Sequence variants of a nanobody against a DUF3168 domain-containing protein

The surface covered by the nanobody (VHH) was a patch of β-strands and adjoining loops on a DUF3168 domain-containing protein from Alphaproteobacteria, where hydrophobic side chains lay beside acidic ones. All structures and binding effects described here were computed, and none was tested experimentally.

Target sequence: MQPLTNDATTALLRALRASFVRFGGVAFEDIASRSWASITFTGARHEIMLRLDGDQADAAATAFLSNLEAAEFRLRGHILADIALLSEERSVGPGGSPRVRMRLEALTVEDG

Starting nanobody sequence: QVQLVESGGGLVQAGGSLRLSCAASGRGVRIPSMAWFRRAPGKEREFVAAILVLNGYTYYTDSVKGRFTISRDHAKNTVSLQMNSLRPEDTAVYYCAADPLYPQGGIMHESWGQGTRVTVSA

The two are predicted to dock like this:
């Protein structure tokens, strides 16, 4: 097992939850993290499926994505090296409320 | 595939400056980090500097700290290495390297440029 990978995943999910608190929160539908290494860095590669529900779901997704490349994610012991939207689906969930699903890919590197 | 082209090498006297550039190109591939390595005659290739593209965080080998600066140009897909206070021991072929994102696997496939020669005369 890679304990540093678990630490990075935990830190990343905490930062993502914080990004959505004012919009009513977020559900994580799938999380996959794997060790990653290059000639220069070690860290982890993360794929995250998240879901937003409710009247503010579309606004939350728009706000999150509009600032994605400029976002400062503070991850204790890790640095966010890359984050990107892989796919997005905007729909209507049970009961007629807005729903957004996003698949994200992130790369974290160990901060020494 | 990612293509890397270095430029800016040359001959300079000790104490002088040079600026190396590395232009990256490639379709549909994100490059989260770029680095410079160098190889002096008769020596193994060694790490010089790296930059994380998203947030600009930088790393340097001890022997170049305070003298070399790696930076990124947002308007161009280019990474530069400003080399000041050059010493004869900085003489080497300098290679640009990139760590493009590839599918999960064991060994990652990095990309390298052809190298640019830097000669620092006493």
């Amino acid at each position: 097992m890679q304990p540093l990978t678990n630490d990075a995943t935990t830190a990343l999910l905490r930062a993502l939850r914080a990004s959505f608190v004012r919009f009513g929160g977020v559900a994580f539908e799938d999380i996959a993290s794997r060790s990653w290494a290059s000639i220069t860095f070690t860290g982890a590669r993360h794929e995250i499926m998240l879901r937003l529900d409710g009247d503010q779901a579309d606004a939350a997704a728009t706000a999150f994505l509009s600032n994605l490349e400029a976002a400062e994610f503070r991850l204790r012991g890790h640095i966010l090296a890359d984050i990107a939207l892989l796919s997005e689906e905007r729909s209507v969930g049970p009961g007629g409320s807005p729903r957004v699903r996003m698949r994200l890919e992130a790369l974290t590197v160990e901060d020494g | 595939q990612v293509q890397l082209v270095e430029s800016g090498g040359g001959l300079v006297q000790a104490g002088g400056s040079l600026r190396l550039s590395c232009a990256a190109s490639g379709r549909g591939v994100r490059i989260p980090s770029m680095a410079w390595f160098r190889r002096a005659p008769g020596k193994e290739r060694e790490f010089v500097a790296a930059i994380l593209v998203l947030n600009g965080y930088t790393y340097y080998t001890d022997s170049v700290k305070g003298r070399f600066t790696i930076s990124r140009d947002h308007a161009k897909n280019t990474v530069s290495l400003q080399m000041n206070s050059l010493r004869p021991e900085d003489t080497a072929v300098y290679y640009c390297a990139a760590d493009p994102l590839y599918p999960q696997g064991g060994i990652m496939h990095e990309s390298w440029g052809q190298g640019t020669r830097v000669t620092v005369s006493a």

Residues are numbered sequentially along each chain, not by an antibody scheme. In the starting model, CDR1 reached target Asp82 and Phe41, CDR2 lay against target Phe41 and Ile79 to Asp82, and CDR3 met target Ser38, Arg45 and Leu107. Framework residues covered target Ile39. Each design was made by editing the parent sequence, meaning the best nanobody up to that point, and was compared with it.

Owing to Arg30→Lys and Ser33→Pro, the predicted complex weakened greatly. In the parent, binder Arg30 formed salt bridges with target Asp82 and Glu105, and binder Ser33 rested against target Phe41. The edited nanobody could not be placed reliably, so no new contacts could be read and neither edit could be singled out. The starting sequence remained the parent.

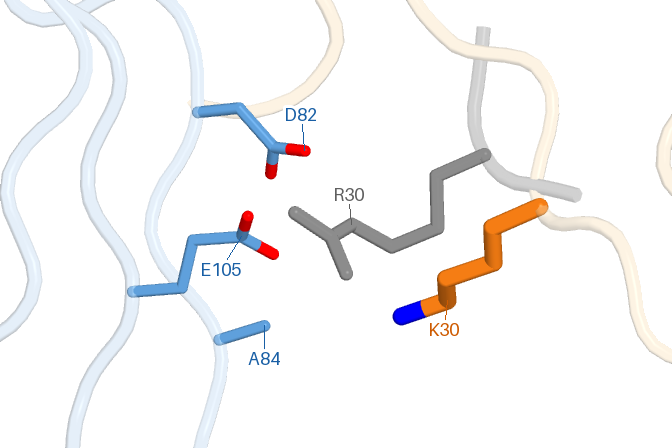
Arg30→Lys, with the old side chain in gray, the new one in orange, and target Asp82, Ala84 and Glu105 in blue. The close-ups each come from a single predicted structure, whose polar contacts are dashed; the discussion ignores those that don't recur across predictions.

The next design carried Ser33→Leu alone, and its predicted affinity worsened sharply. The small serine had sat against target Phe41, whereas leucine gave no dependable binding arrangement and was discarded. With the proline design, this suggested little tolerance for bulk or rigidity beside that aromatic ring.

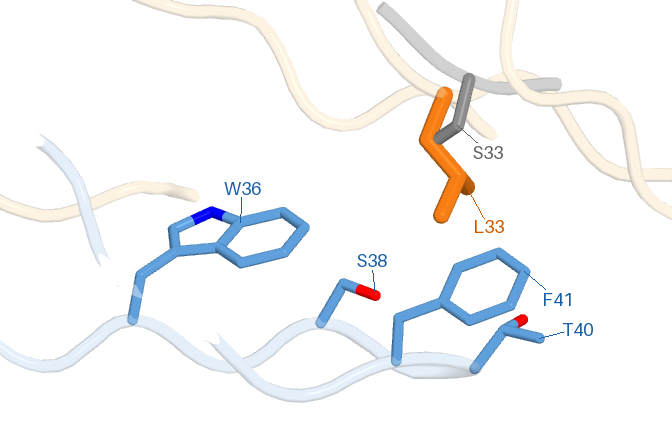
Ser33→Leu beside target Trp36, Ser38, Thr40 and Phe41.

Computed affinity after Asn55→Gln stood above that of the parent sequence, and the edit was carried forward. Both amides hydrogen-bonded to the backbone of target Leu80, so the contact itself did not explain the gain. Glutamine is one methylene longer and may have reached the strand with less strain.

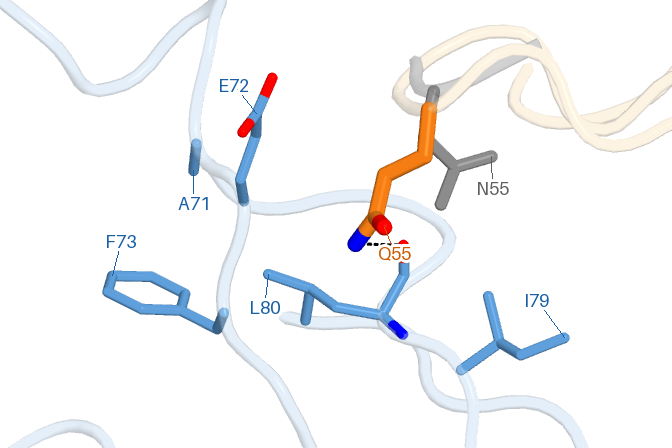
Asn55→Gln beside target Ala71, Phe73, Ile79 and Leu80.

For Pro32→Phe, Tyr59→Leu and Met108→Tyr together, the modelled verdict was strongly unfavorable, and the set was dropped. Binder Pro32 had fitted against target Ala81 and Leu107, binder Tyr59 had leaned on target Phe41, and binder Met108 had only grazed target Ala37. No reliable pose emerged. Crowding at position 32 or loss of aromatic packing at position 59 was plausible, but the effects were inseparable.

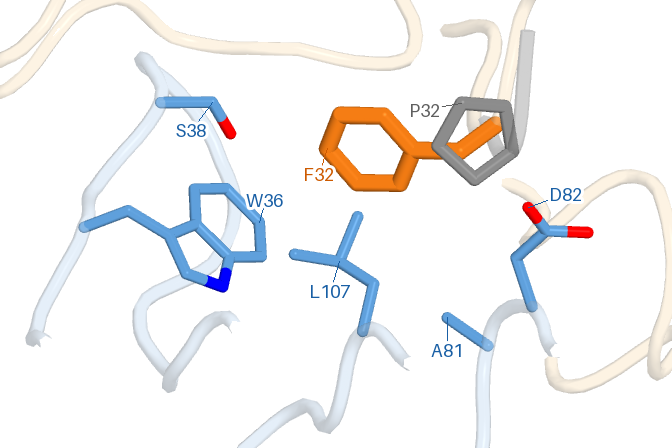
Pro32→Phe beside target Trp36, Ala81, Asp82 and Leu107.

With Leu54→Tyr applied, binding was predicted to be reduced. Leucine had nestled among target Glu69, Leu80, Ala81 and Asp82, while tyrosine kept only Asp82. Binder Leu52 and Gln55 picked up some packing, but binder Pro32 and Leu101 lost some. The rigid ring probably fitted this recess less well than the aliphatic leucine, which was retained.

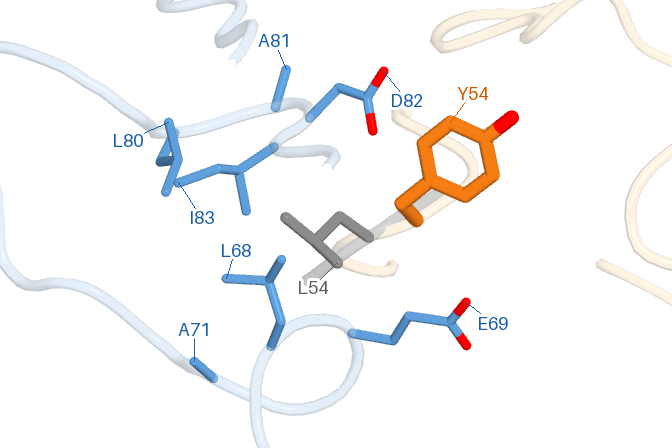
Leu54→Tyr beside target Glu69, Leu80, Ala81 and Asp82.

The binder was then changed by Arg30→Gly, Gly105→Arg and Met108→Leu, and an impairment of computed binding followed. In the binder, neither Gly30 nor Leu108 held a lasting contact. Its new Arg105 took over Arg30's salt bridge to target Asp82 and the packing against target Ala84, but the nanobody shifted, and its Pro32 and Ser33 lost their hydrophobic contacts. Supplying the charge from CDR3 apparently did not make up for unseating CDR1, and the parent was unchanged.

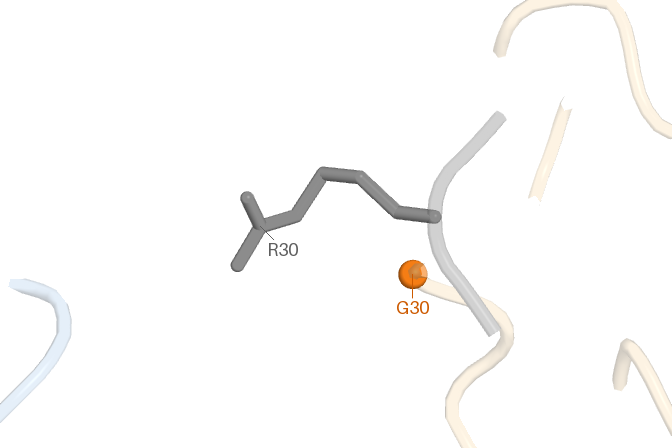
Arg30→Gly, with the parent binder laid onto the new pose and no target residue near enough to draw.

Owing to Arg30→Lys, now made alone, the modelled complex weakened greatly, and arginine was kept. Lysine preserved the salt bridge to target Asp82 but gave up the packing against target Asp82 and Ala84. Positive charge therefore seemed insufficient. Arginine's flat guanidinium group can lie against a surface while pairing with a carboxylate, which may have been what this site needed.

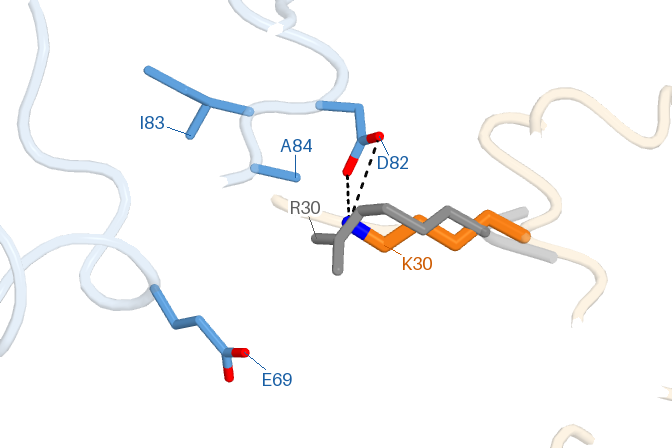
Arg30→Lys beside target Glu69, Asp82, Ile83 and Ala84.

Another design combined Tyr57→Asn, Leu101→Tyr and Gln104→Gly, and its predicted affinity improved. Binder Tyr101 kept leucine's packing against target Asp82 and Leu107, lost that against target Arg45, and added a hydrogen bond to Asp82. Binder Gly104 formed a backbone hydrogen bond to target Glu105, where glutamine had made no stable contact, and binder Asn57 still touched target Ile79. Nearby, binder Pro103 met target Ala84, and the backbone of binder Gly105 bonded to target Arg45. CDR3 thus appeared to settle more closely onto the strands, although no single edit could be credited. All three entered the parent sequence.

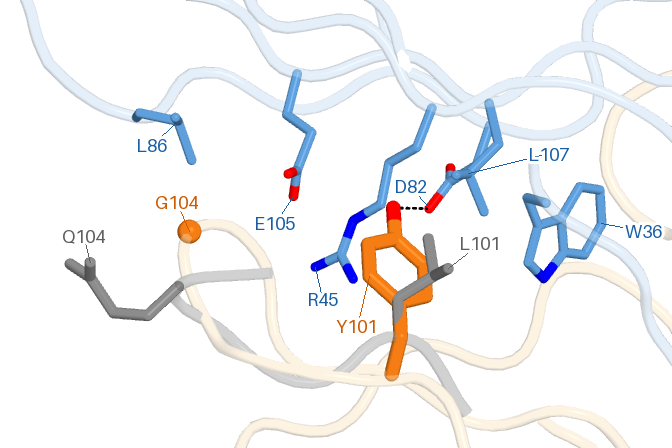
Leu101→Tyr and Gln104→Gly beside target Arg45, Asp82, Glu105 and Leu107.

Expected affinity after Gln55→Glu stood far below that of the parent sequence. In this parent, binder Gln55 hydrogen-bonded to the backbone of target Phe73, whereas glutamate only rested against target Ile79. A carboxylate cannot donate a hydrogen bond to a backbone carbonyl, and its charge was probably unwelcome near an acidic surface. Glutamine stayed.

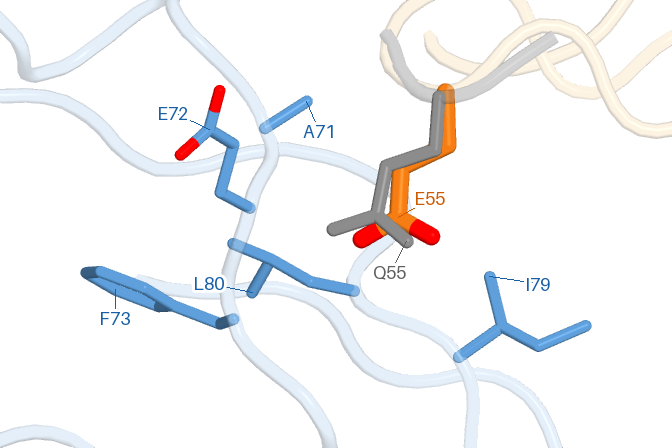
Gln55→Glu beside target Glu72, Phe73, Ile79 and Leu80.

For Leu54→Tyr paired with Gln55→Asn, the computed verdict was unfavorable, and neither was kept. This time tyrosine packed broadly and hydrogen-bonded to the backbone of target Leu68 and Ala71. The shorter binder Asn55, however, lost the bond to target Phe73, and binder Asn57 came away from target Ile79. Both substituted residues had also been the poorer option in earlier single-edit comparisons, and added contacts at one position did not ensure a better design.

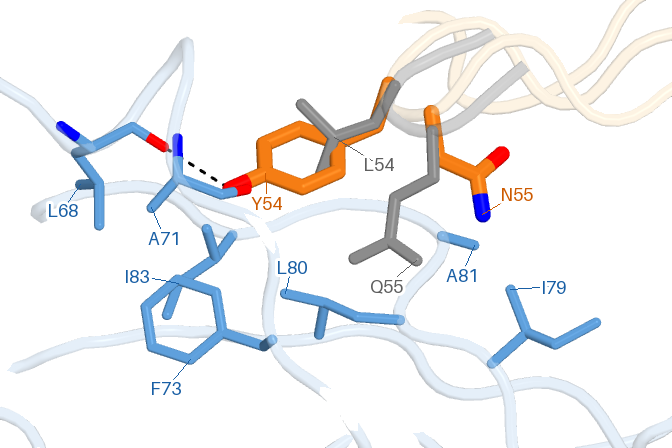
Leu54→Tyr and Gln55→Asn beside target Leu68, Ala71, Phe73 and Ile79.

With Pro103→Ser and Gly104→Glu applied, modelled binding was reduced, and the pair was set aside. Serine exchanged proline's packing against target Ala84 for a hydrogen bond to target Glu105. Glutamate kept the backbone bond to that residue, touched target Leu86 and formed a salt bridge with target Arg103. These gains did not explain the decline. An altered loop shape may have contributed, since binder Gly105 lost its bond to target Arg45 and binder Met108 left target Leu107.

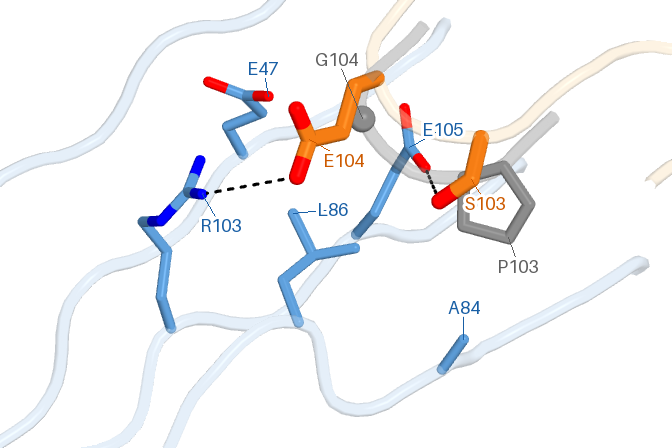
Pro103→Ser and Gly104→Glu beside target Ala84, Leu86, Arg103 and Glu105.

The binder was next changed by Ile107→Asp and Glu110→Phe, with essentially no net effect on predicted binding. Isoleucine had only brushed target Arg45, whereas aspartate formed a salt bridge with target Arg34. Phenylalanine lay against target Ile39, as glutamate had. Salt bridges at the edge of an interface often add little because water competes for both charges, which may have applied here. The parent was retained.

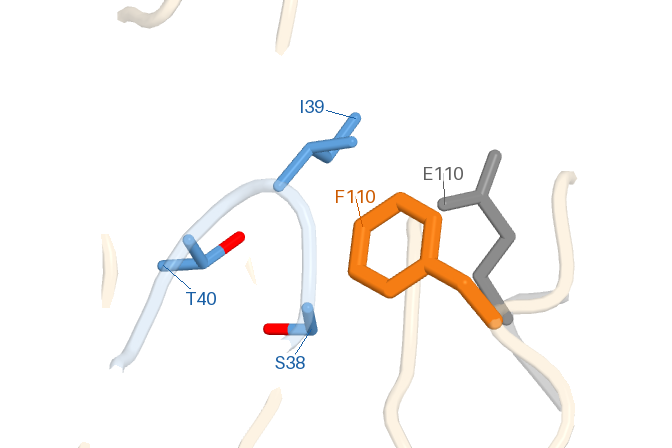
Glu110→Phe beside target Ser38, Ile39 and Thr40.

After Tyr102→Lys, the modelled complex stayed about as stable as before, and the edit was not carried forward. Tyrosine had only skimmed target Arg45 and Glu105. Lysine hydrogen-bonded to target Arg45 through its own backbone, while binder Gly106 lost a similar bond and binder Met108 moved off target Trp36 and Leu107. Neither side chain at position 102 engaged the target closely, which probably explained the tolerance.

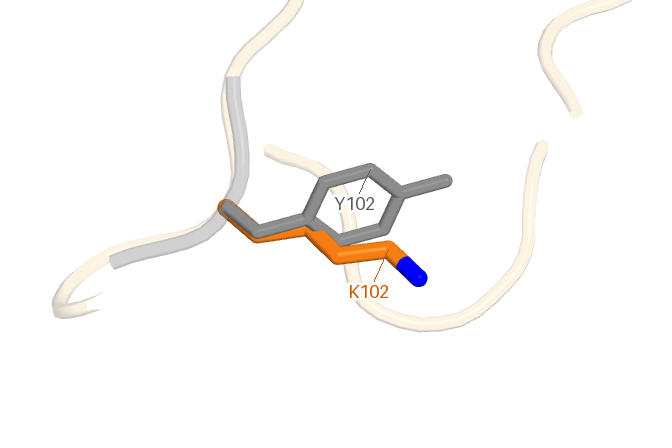
Tyr102→Lys, with no target residue near enough to draw.

A further design carried Arg30→Tyr, and its computed affinity worsened severely, so the edit was rejected. The ring still touched target Asp82, but the salt bridge and the contact with target Ala84 disappeared. Binder Tyr101 also switched its hydrogen bond from target Asp82 to target Glu105. Lysine had offered charge without packing and tyrosine offered some packing without charge, suggesting that the site required both.

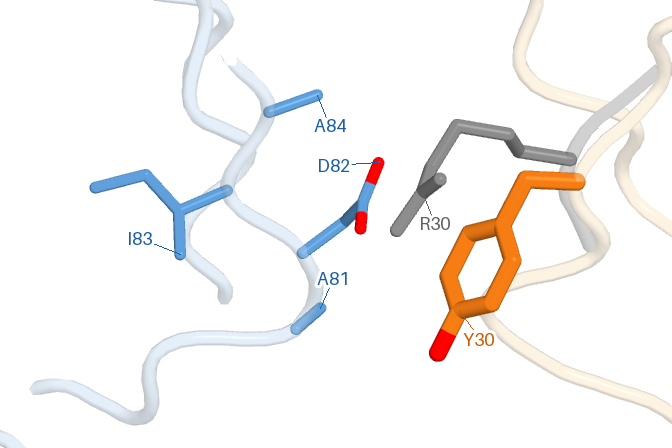
Arg30→Tyr beside target Ala81, Asp82, Ile83 and Ala84.

Predicted affinity after Leu54→Thr stood below that of the parent sequence, which was kept. Threonine scarcely reached target Glu69, Ala81 and Asp82, all of which leucine had pressed against. Binder Gln55 also lost its bond to target Phe73. The β-branched side chain was probably too short to fill the recess.

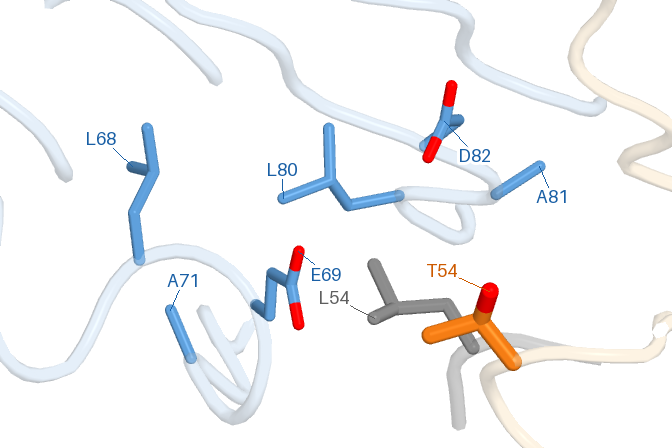
Leu54→Thr beside target Glu69, Leu80, Ala81 and Asp82.

For Asp99→Met, the modelled verdict was roughly neutral, and aspartate stayed. It had hydrogen-bonded to target Ser38 and the backbone of target Ile39, whereas methionine lay against target Trp36 and Ser38. Binder Glu110 took over the bond to Ile39, and this, with the new hydrophobic contact, may have offset the lost polar ones.

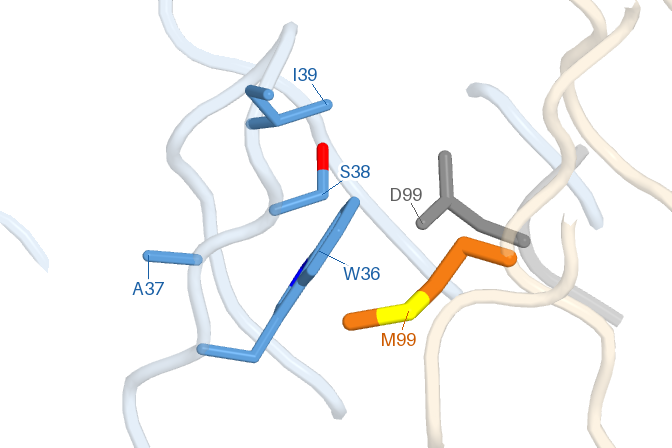
Asp99→Met beside target Trp36, Ala37, Ser38 and Ile39.

With Ala98→Pro and Tyr101→Trp applied, binding was expected to be greatly reduced, and both were dropped. Proline lost alanine's faint contact with target Ile39. Tryptophan abandoned tyrosine's hydrogen bond to target Asp82 and spread across a patch that included target Trp36, Phe41, Leu107 and Val109. The nanobody shifted, its Arg30 leaving target Ala84 and its Gln55 leaving target Phe73. Either the larger ring or proline's constrained backbone could have displaced these anchors.

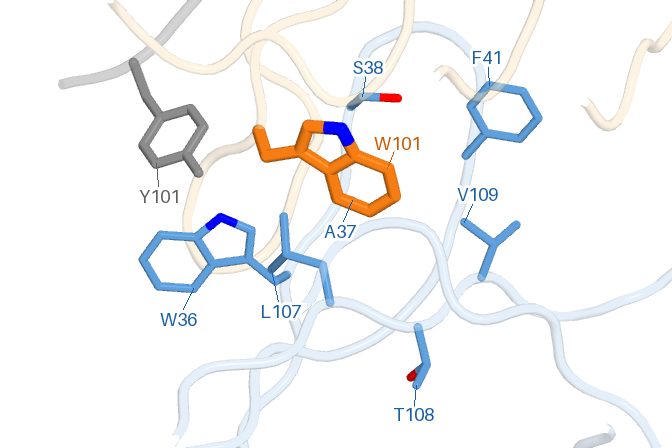
Tyr101→Trp beside target Trp36, Phe41, Leu107 and Val109, with the parent binder laid onto the new pose.

The binder was changed by Leu54→Arg and Pro100→Ser, and an enhancement of predicted binding followed. Of leucine's packing, arginine kept only that against target Ala81, but it hydrogen-bonded to the backbone of target Leu68, Glu69 and Ala71. These lay at the C-terminal end of a helix, where exposed carbonyls suit a positively charged donor. Binder position 100 made no lasting contact before or after, although an effect on loop shape could not be excluded. Both edits were carried forward.

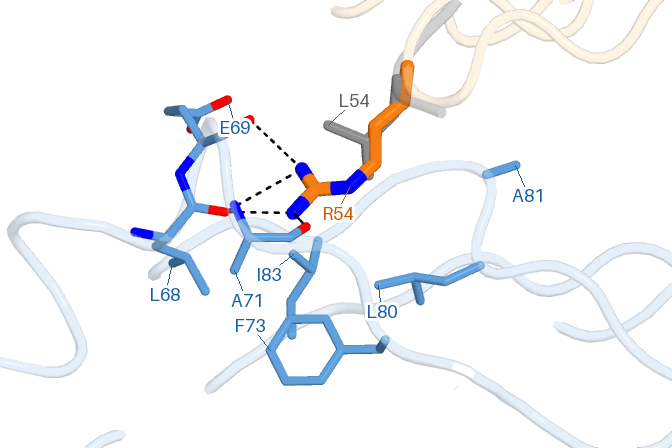
Leu54→Arg beside target Leu68, Glu69, Ala71 and Ala81.

This design was the best overall, carrying Leu54→Arg, Asn55→Gln, Tyr57→Asn, Pro100→Ser, Leu101→Tyr and Gln104→Gly. Its interface was modelled with confidence, and it was predicted to bind far better than the starting nanobody.

Final nanobody sequence: QVQLVESGGGLVQAGGSLRLSCAASGRGVRIPSMAWFRRAPGKEREFVAAILVRQGNTYYTDSVKGRFTISRDHAKNTVSLQMNSLRPEDTAVYYCAADSYYPGGGIMHESWGQGTRVTVSA

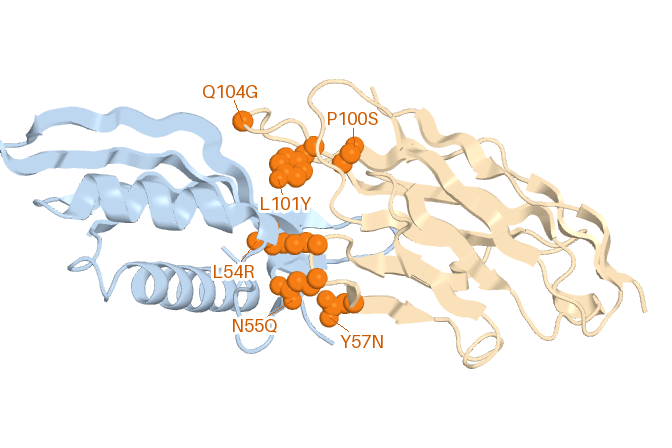
The whole final complex, with the target in pale blue, the binder in pale orange and the side chains that differ from the start as orange spheres.

The predictions favored a binder that met the acidic strand with Arg30, which combined a salt bridge to target Asp82 with packing against target Ala84. In CDR2 they favored a long, nonaromatic side chain at position 54, with arginine reaching the helix end in the best design, and glutamine at 55 to bond to the target backbone. In CDR3, the preferred combination had Tyr101 bonding to target Asp82 and Pro103 and Gly104 shaping the loop near target Glu105. The hydrophobic patch stayed covered, with binder Ser33, Ala50, Leu52 and Tyr59 around target Phe41, and binder Phe37 and Trp112 on target Ile39.

Binder positions 99, 102, 107 and 110 tolerated the edits tried. The predictions disfavored replacing Arg30, enlarging Ser33, placing a short or aromatic residue at 54, putting a negative charge at 55, and gaining new contacts at the cost of shifting the nanobody off its existing ones.